Q: The target is an ACB domain-containing protein from Ditrysia.

Target sequence: MSDAEFQKVAEAVRNWKTRPSDNENLAMYSLYKQATIGDVNISAPGLTDVVASAKFKAWSDRKGISKDDAKKQYIDLAAQLSPKYA

Starting nanobody, numbered sequentially along the chain: QVQLQESGGGLVQPGGSLRLSCAASGSISRVYLAGWYRQTPGNQRELVATINSNGSADYADSLKGRFTISRENAENTVYLQMNSLKPEDTAIYYCKYELDSPGFYDELYWGQGTQVTVSS

A model of the two together, with the target as the first chain:
């Protein structure tokens, strides 16, 4: 899976006309982080920061997925969600 | 909010070297990832190199170890050392920063680009 295709899809997602649900956003976010950085490389945030905690947990749950697989999964999820939000 | 400025581009002969810089200004939150991309007319931007917050770097396979990405410890400046330049390296080079945000996403910022031209 080429990085160019992944980046094109990620740009399209950022320009969607309507916002996905919080859970759909977290799924996309976590795959994006796994695809670009790999396994989570930050410490858990403070418990009072609910958004940061959810982002951390979602990214952590992707641990072990290769960058290439995460790119493929991101593209597949974006295609699944595109009819609803594009 | 955050502005990125590339510098260091220019005209160079094949085999030469250039060092690109990307300086970030404004309200800089935690930087998760910084990187360099390049683009030729009519084509998509392609990845050149990334560096994450722990200093680990990744490179596009086609560069064959000719380019090195690095960052200043203050996290405000990222560099791309380009050696053994070839005509096919001619492109506009863009830096990108990915920063933490309060939403269910990270914020992405792109620089305006700097032209690198490799020609005899």
């Amino acid at each position: 899976m080429s990085d160019a295709e992944f980046q094109k899809v990620a740009e399209a997602v950022r320009n969607w006309k309507t916002r996905p649900s919080d859970n759909e956003n977290l799924a996309m976010y976590s795959l994006y982080k796994q695809a670009t950085i790999g396994d989570v490389n930050i410490s858990a945030p403070g418990l009072t920061d609910v958004v940061a905690s959810a982002k951390f947990k979602a990214w952590s749950d992707r641990k072990g997925i290769s960058k290439d697989d995460a790119k493929k999964q991101y593209i597949d999820l974006a295609a699944q969600l595109s009819p609803k939000y594009a | 909010q955050v502005q990125l400025q590339e510098s260091g581009g220019g005209l160079v002969q094949p085999g030469g070297s250039l060092r690109l810089s990307c300086a970030a200004s404004g309200s800089i939150s935690r930087v998760y990832l910084a990187g360099w991309y390049r683009q030729t007319p009519g084509n998509q931007r392609e990845l050149v190199a990334t560096i994450n917050s722990n200093g680990s770097a990744d490179y596009a396979d086609s560069l064959k170890g000719r380019f090195t990405i690095s960052r200043e410890n203050a996290e405000n400046t990222v560099y791309l050392q380009m050696n053994s330049l070839k005509p096919e390296d001619t492109a506009i080079y863009y830096c990108k920063y990915e920063l933490d945000s309060p939403g269910f996403y990270d914020e992405l910022y792109w620089g305006q680009g700097t032209q690198v031209t490799v020609s005899s």

All structures and outcomes come from computing and comparing model complexes, with nothing measured.

What does p.Pro102Ser/p.Tyr105Gln do in the binder's CDR3?

A: Predicted binding is improved, and this variant becomes the parent sequence. Tyr105 has a backbone hydrogen bond with target Lys55, whereas Gln105 lies against target Arg14. Ser102, like the proline, only grazes the target. Elsewhere, binder Ser53 gains a hydrogen bond to target Asn41, while binder Asp106 loses its salt bridge to target Lys55. The loop may settle more comfortably, but neither substitution can be credited alone.

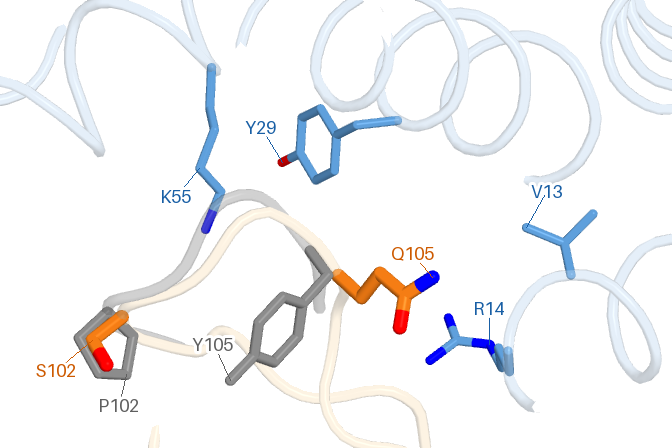
The p.Pro102Ser/p.Tyr105Gln sites, with old side chains in gray, new ones in orange, and target Val13, Arg14, Tyr29 and Lys55 in blue. Throughout, dashed lines are the polar contacts of just the one model drawn; some don't hold up in repeat predictions, and the text doesn't count them.

Q: How does p.Leu33Ala/p.Asn52Leu compare with that parent?

A: It underperforms badly in silico and is dropped. In the parent, CDR1 Leu33 rests against target Thr36, and CDR2 Asn52 brushes target Ile37 and Asn41. The variant cannot be placed reliably, so its contacts are unknown. Alanine may leave a gap, and leucine removes a polar group near Asn41.

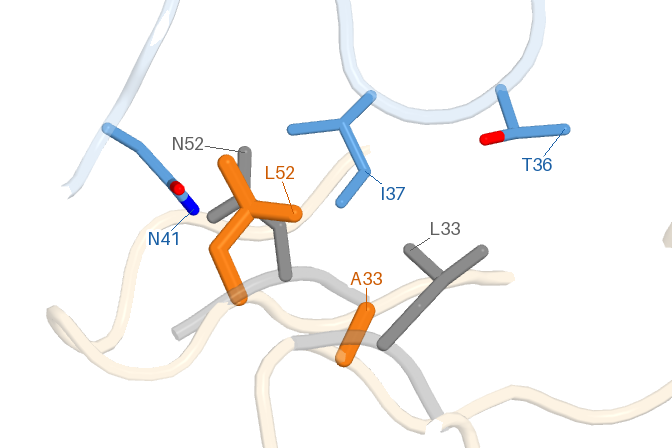
The p.Leu33Ala/p.Asn52Leu sites with target Thr36, Ile37 and Asn41.

Q: What about p.Asp100Thr/p.Ser102Ala in CDR3?

A: Predicted affinity is much lower, so the parent stays. Binder Asp100 forms a salt bridge with target Lys55 that neutral threonine cannot reproduce, while Ser102 makes only glancing contacts. Lost charge or a changed loop shape could be responsible, but no dependable pose emerges to distinguish them.

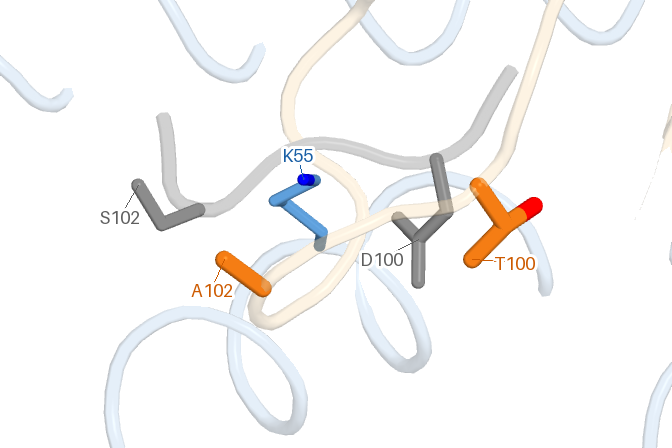
Variant p.Asp100Thr/p.Ser102Ala laid onto the parent's pose, beside target Lys55.

Q: And p.Asn54His in CDR2?

A: Predicted binding is essentially unchanged, and the parent keeps Asn54. That asparagine just reaches target Asn41, whereas histidine lies against it and hydrogen bonds to its backbone. However, binder Ser53 loses its own bond to Asn41, so the gain and loss may cancel.

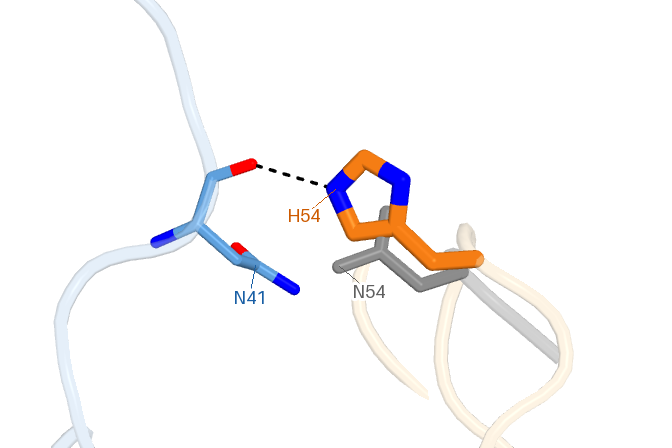
Substitution p.Asn54His next to target Asn41.

Q: What happens with p.Leu33Tyr/p.Asp106Leu?

A: The pair is predicted to destabilize the complex severely and is not kept. Binder Asp106 normally makes a salt bridge with target Lys33 and a backbone hydrogen bond with target Arg14. Leucine cannot pair with the lysine's charge, and tyrosine may crowd the place where binder Leu33 meets target Thr36. Without a trustworthy pose, both explanations are inferences.

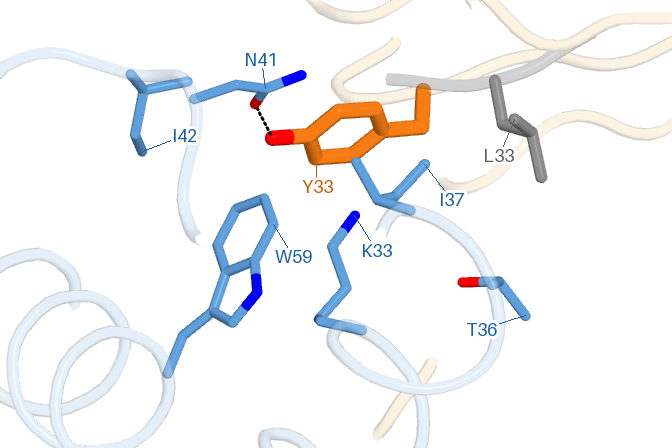
Substitution p.Leu33Tyr among target Lys33, Thr36, Ile37, Asn41, Ile42 and Trp59.

Q: What does p.Asn52Leu do by itself?

A: Predicted binding is sharply reduced, with no reliable placement, so Asn52 stays. This substitution could therefore account for the earlier loss alongside p.Leu33Ala. The asparagine's faint contacts with target Ile37 and Asn41 do not explain so large an effect; perhaps its amide helps shape CDR2.

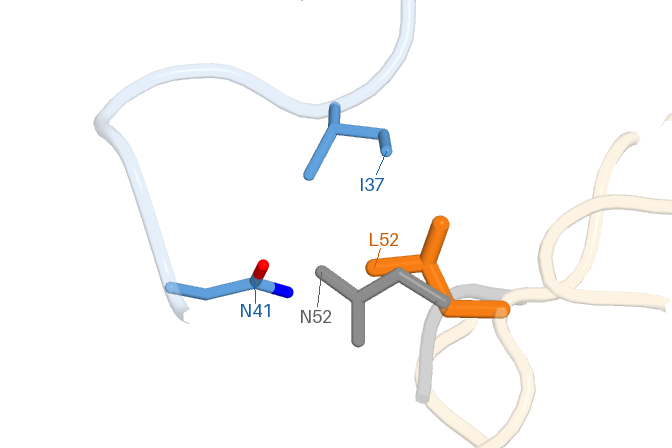
Substitution p.Asn52Leu near target Ile37 and Asn41.

Q: How does p.Ala34Val/p.Leu108Ile fare?

A: It outperforms the parent in silico, and both substitutions carry forward. In CDR1, neither alanine nor valine at position 34 touches the target consistently. In CDR3, Ile108 sits against target Arg14 just as leucine does. The contacts leave the gain unexplained, though beta-branched side chains might steady the binder's own structure.

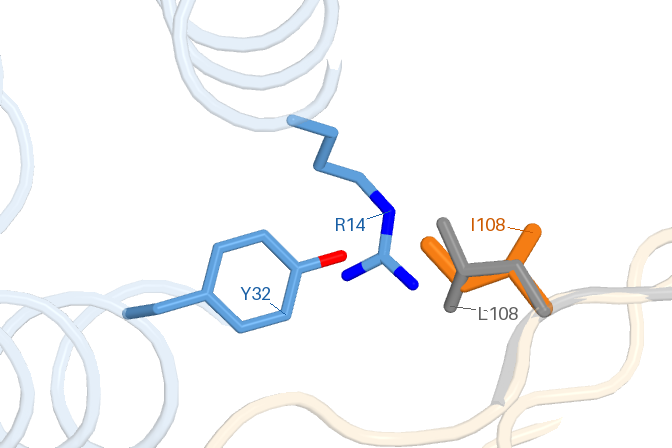
Substitution p.Leu108Ile with target Arg14 and Tyr32.

Q: What follows from p.Ile108Gly?

A: Predicted affinity is far lower, and the parent retains Ile108. Glycine has no side chain to lay against target Arg14, whose hydrocarbon stretch offers a nonpolar surface, and it also makes the backbone more flexible. Either effect could explain why the variant finds no well-defined binding position.

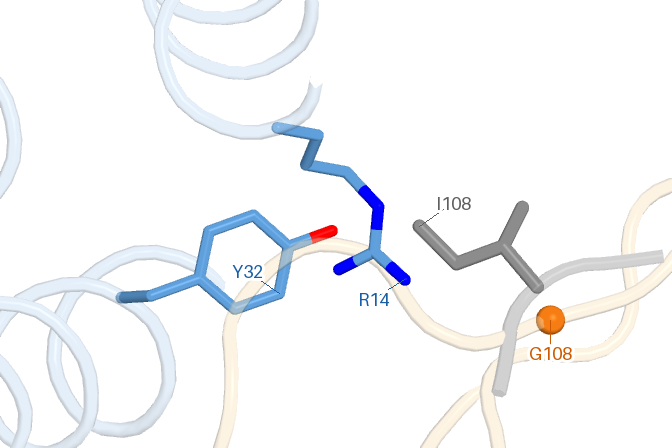
Variant p.Ile108Gly laid onto the parent's pose, with target Arg14 and Tyr32.

Q: And p.Asp100Met/p.Asp106Ser?

A: This variant underperforms by a wide margin in silico and is set aside. The parent's CDR3 pairs Asp100 with target Lys55 and Asp106 with target Lys33. Both replacements are neutral, and no convincing pose remains. This basic patch probably favors some negative charge, although the two aspartates' contributions cannot be separated here.

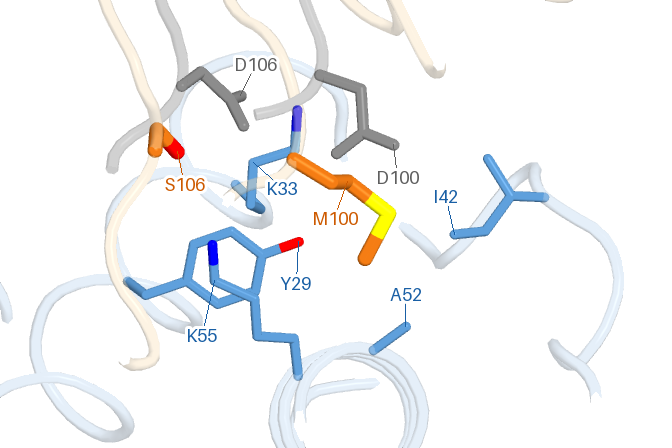
The p.Asp100Met/p.Asp106Ser sites with target Tyr29, Lys33, Ile42, Ala52 and Lys55.

Q: What is the effect of p.Asp58Asn/p.Glu98Asp?

A: Predicted binding is greatly reduced, leaving the parent in place. CDR2 Asp58 forms a salt bridge with target Lys67, while CDR3 Glu98 lies against target Tyr32 and hydrogen bonds to it. The variant's pose is uncertain, but asparagine lacks the charge and aspartate is one carbon shorter than glutamate. Even conservative substitutions may break contacts that depend on charge or reach.

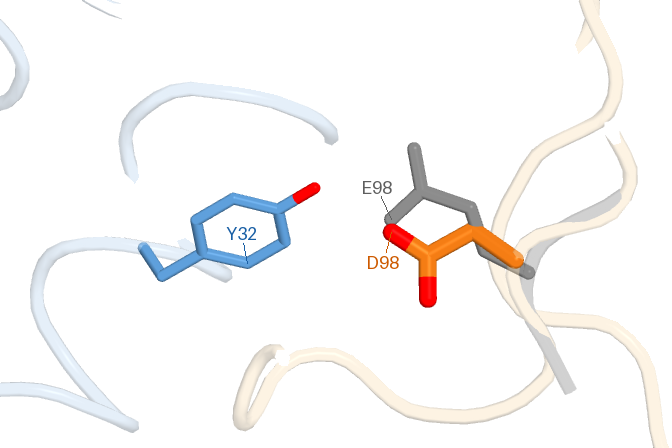
Substitution p.Glu98Asp laid onto the parent's pose, beside target Tyr32.

Q: What about p.Ser53Arg in CDR2?

A: It is predicted to destabilize the complex strongly, so Ser53 remains. In this parent the serine only skims target Asn41, and arginine adds just a light touch on target Ile42. Further away, binder Asp100 switches its salt bridge from target Lys55 to Lys33, and binder Asp106 loses its packing against that Lys33. The long, positive side chain may disturb these pairings indirectly.

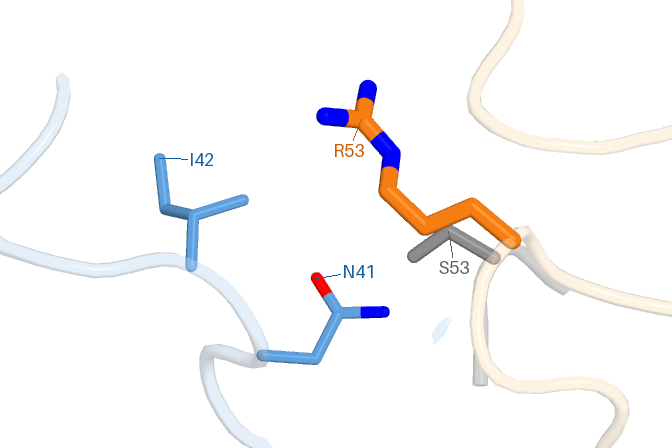
Substitution p.Ser53Arg near target Asn41 and Ile42.

Q: How does CDR3 respond to p.Gly103Asn?

A: Predicted affinity is much lower, and glycine stays. Binder Gly103 has a backbone hydrogen bond with target Lys55, whereas asparagine merely grazes target Arg19 and Val51. The binder shifts, losing the bonds from its Tyr37 and Lys96 to target Gln7 and the contact between its Gln105 and target Arg14. This turn probably needs glycine's small size or backbone freedom.

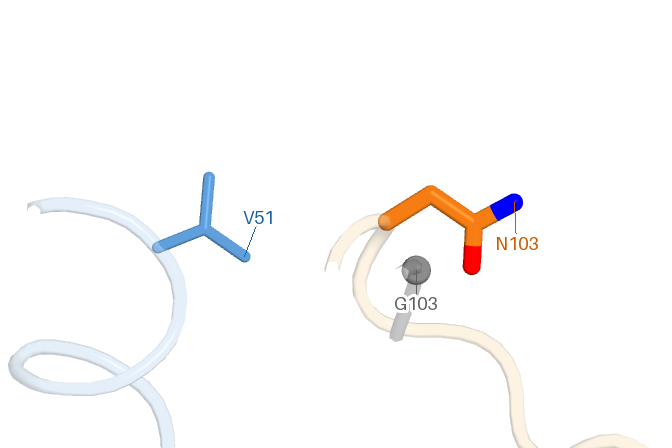
Substitution p.Gly103Asn beside target Val51.

Q: What comes of p.Leu33Phe/p.Glu98Arg?

A: The pair heavily underperforms in silico and is discarded. In the parent, Leu33 fits against target Thr36 and Ile37, and Glu98 hydrogen bonds to target Tyr32. Phenylalanine adds bulk, while arginine reverses a charge near target Lys33. Either might disrupt the fit, but the pose is too uncertain to tell.

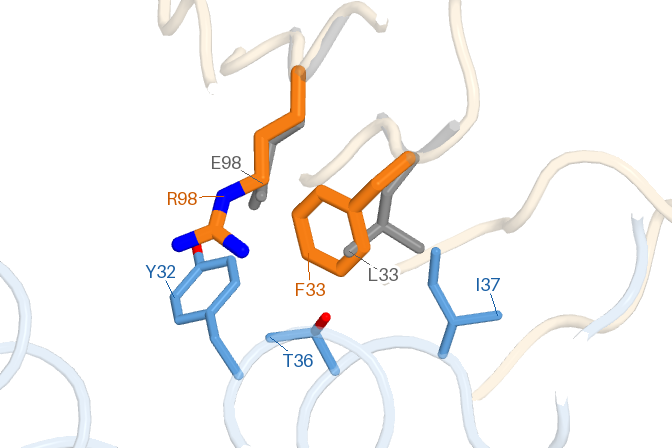
Variant p.Leu33Phe/p.Glu98Arg laid onto the parent's pose, with target Tyr32, Thr36 and Ile37.

Q: And p.Ser53Thr/p.Lys96Tyr?

A: Predicted binding is markedly reduced, so neither is adopted. The binder docks differently: CDR3 Lys96 hydrogen bonds to target Gln7, but Tyr96 bonds to target Lys33 and leans on Ile37. Binder position 53 moves from the edge of target Asn41 to the edge of Asp49. The new contacts apparently fail to make up for the original arrangement.

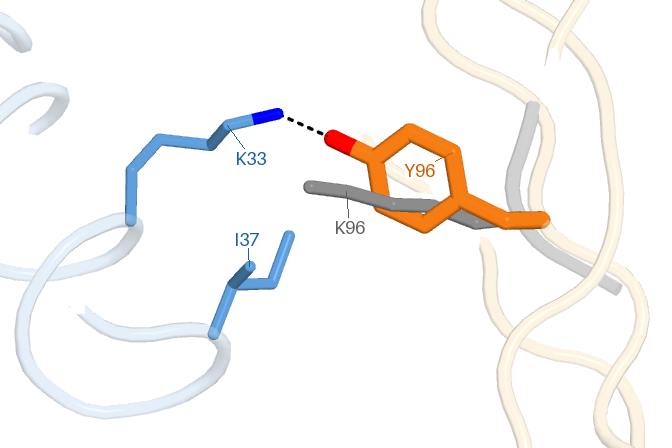
Substitution p.Lys96Tyr with target Lys33 and Ile37, the parent laid onto the new pose.

Q: What does p.Tyr32Arg do in the binder's CDR1?

A: It is predicted to destabilize the complex greatly, and the parent stands. Binder Tyr32 lies across target Lys33, Ile37 and Ile42. Arginine would bring a positive charge beside a lysine and two nonpolar side chains, a plausible mismatch, although the variant has no clear pose to confirm it.

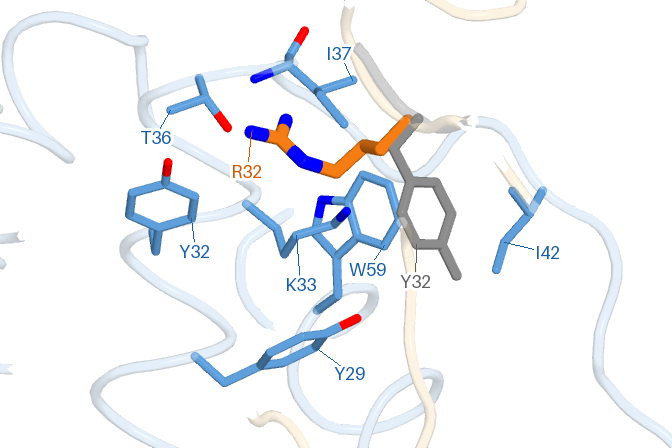
Variant p.Tyr32Arg laid onto the parent's pose, among target residues including Lys33, Ile37 and Ile42.

Q: How about p.Ser53Arg/p.Asp106Asn?

A: Predicted affinity is lower, and the variant is not kept. Binder Asn106 lacks the aspartate's links to target Lys33 and Arg14 and only brushes target Tyr32. Binder position 53 leaves target Asn41, bringing arginine near the like charge of Lys33. As the pose shifts, binder Tyr32 gains a hydrogen bond to target Thr36, but binder Asp58 loses target Lys67. Poorer charge matching is a likely cause.

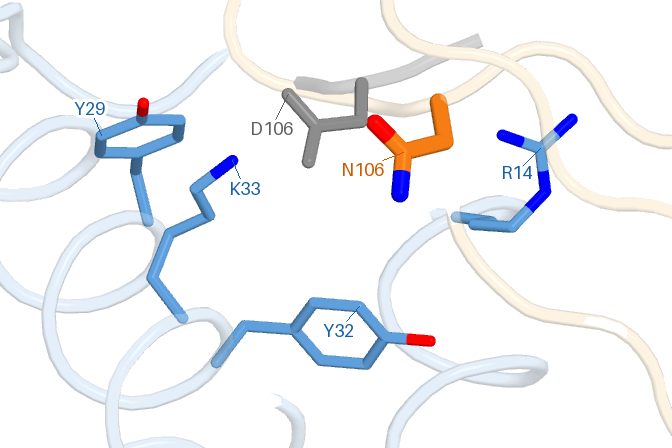
Substitution p.Asp106Asn with target Arg14, Tyr29, Tyr32 and Lys33.

Q: What happens with p.Arg30Leu in CDR1?

A: Predicted binding is about the same, and the parent keeps Arg30. Arginine rests against target Ile42, while leucine hardly reaches it. That contact seems to contribute little, and the positive charge appears dispensable.

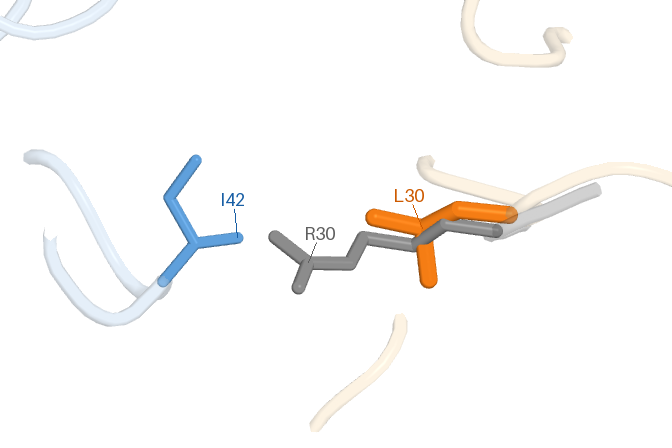
Substitution p.Arg30Leu beside target Ile42.

Q: And p.Tyr32Ser in the binder?

A: Predicted affinity is higher, making this the new parent sequence. Serine trades the ring's packing against target Lys33, Ile37 and Ile42 for a hydrogen bond to Lys33. Binder Gln105 also gains a hydrogen bond to target Arg14, although binder Asp100 loses its salt bridge to target Lys55 and binder Asp106 its packing against Lys33. A small, neutral hydrogen-bonding group may suit the lysine better than tyrosine or arginine does.

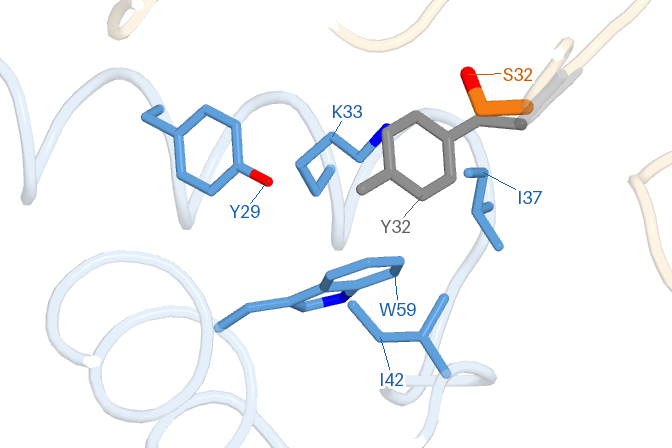
Substitution p.Tyr32Ser with target Tyr29, Lys33, Ile37, Ile42 and Trp59.

Q: What does p.Ser32Pro/p.Ser53His do?

A: Predicted binding is steeply reduced, so both serines stay. Binder Ser32 and Ser53 hydrogen bond to target Lys33 and Asn41, respectively. Proline makes no lasting contact, and histidine only grazes Asn41. Binder Asp100 regains target Lys55 and binder Phe104 meets target Tyr29, but these gains apparently cannot offset the lost bonds or possible strain from proline.

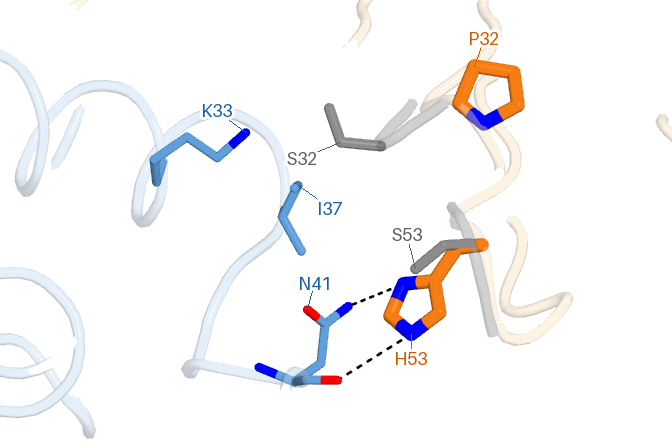
The p.Ser32Pro/p.Ser53His sites with target Lys33, Ile37 and Asn41.

Q: Which design is best overall?

A: The one carrying p.Tyr32Ser/p.Ala34Val/p.Pro102Ser/p.Tyr105Gln/p.Leu108Ile. It far outperforms the starting nanobody in silico, and its interface is predicted with confidence.

Its sequence is: QVQLQESGGGLVQPGGSLRLSCAASGSISRVSLVGWYRQTPGNQRELVATINSNGSADYADSLKGRFTISRENAENTVYLQMNSLKPEDTAIYYCKYELDSSGFQDEIYWGQGTQVTVSS

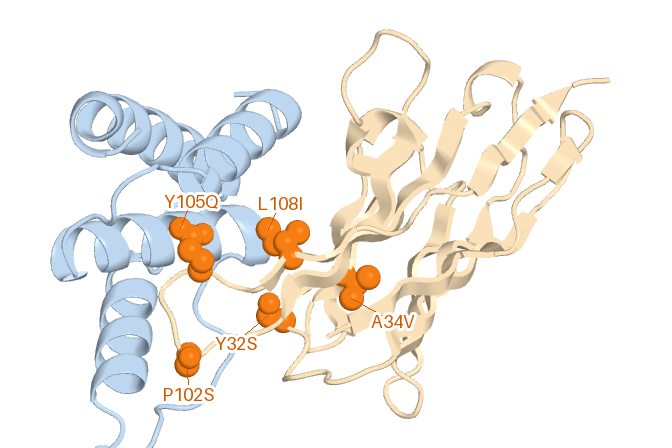
The whole final complex, with the target in pale blue, the binder in pale orange and side chains that differ from the start as orange spheres.

Q: What does this target want from a binder?

A: The predictions favor a CDR3 that engages the target's basic residues. Binder Asp106 supplies a negative charge for target Lys33, while polar Gln105 and nonpolar Ile108 meet target Arg14. Binder Ser101 and Gly103 hold target Lys55 through backbone hydrogen bonds, and aromatic Phe104 covers target Asp22, Asn25 and Leu26. Binder Glu98 reaches target Tyr32, whereas the salt bridge from binder Asp100 is absent in the best design.

Around that loop, they favor small hydroxyl side chains at binder positions 32 and 53 for target Lys33 and Asn41, leucine at 33 for target Thr36 and Ile37, and asparagine at 52. Binder Asp58 pairs with target Lys67, and binder Tyr37 and Lys96 hydrogen bond to target Gln7. Several of these preferences rest only on modelled contacts or paired substitutions.

Binder positions 30 and 54 appear to tolerate some change. The predictions disfavor arginine at 32 or 53, leucine at 52, asparagine at 103 and glycine at 108, along with every tested pair that neutralizes Asp100 or Asp106 or replaces Glu98.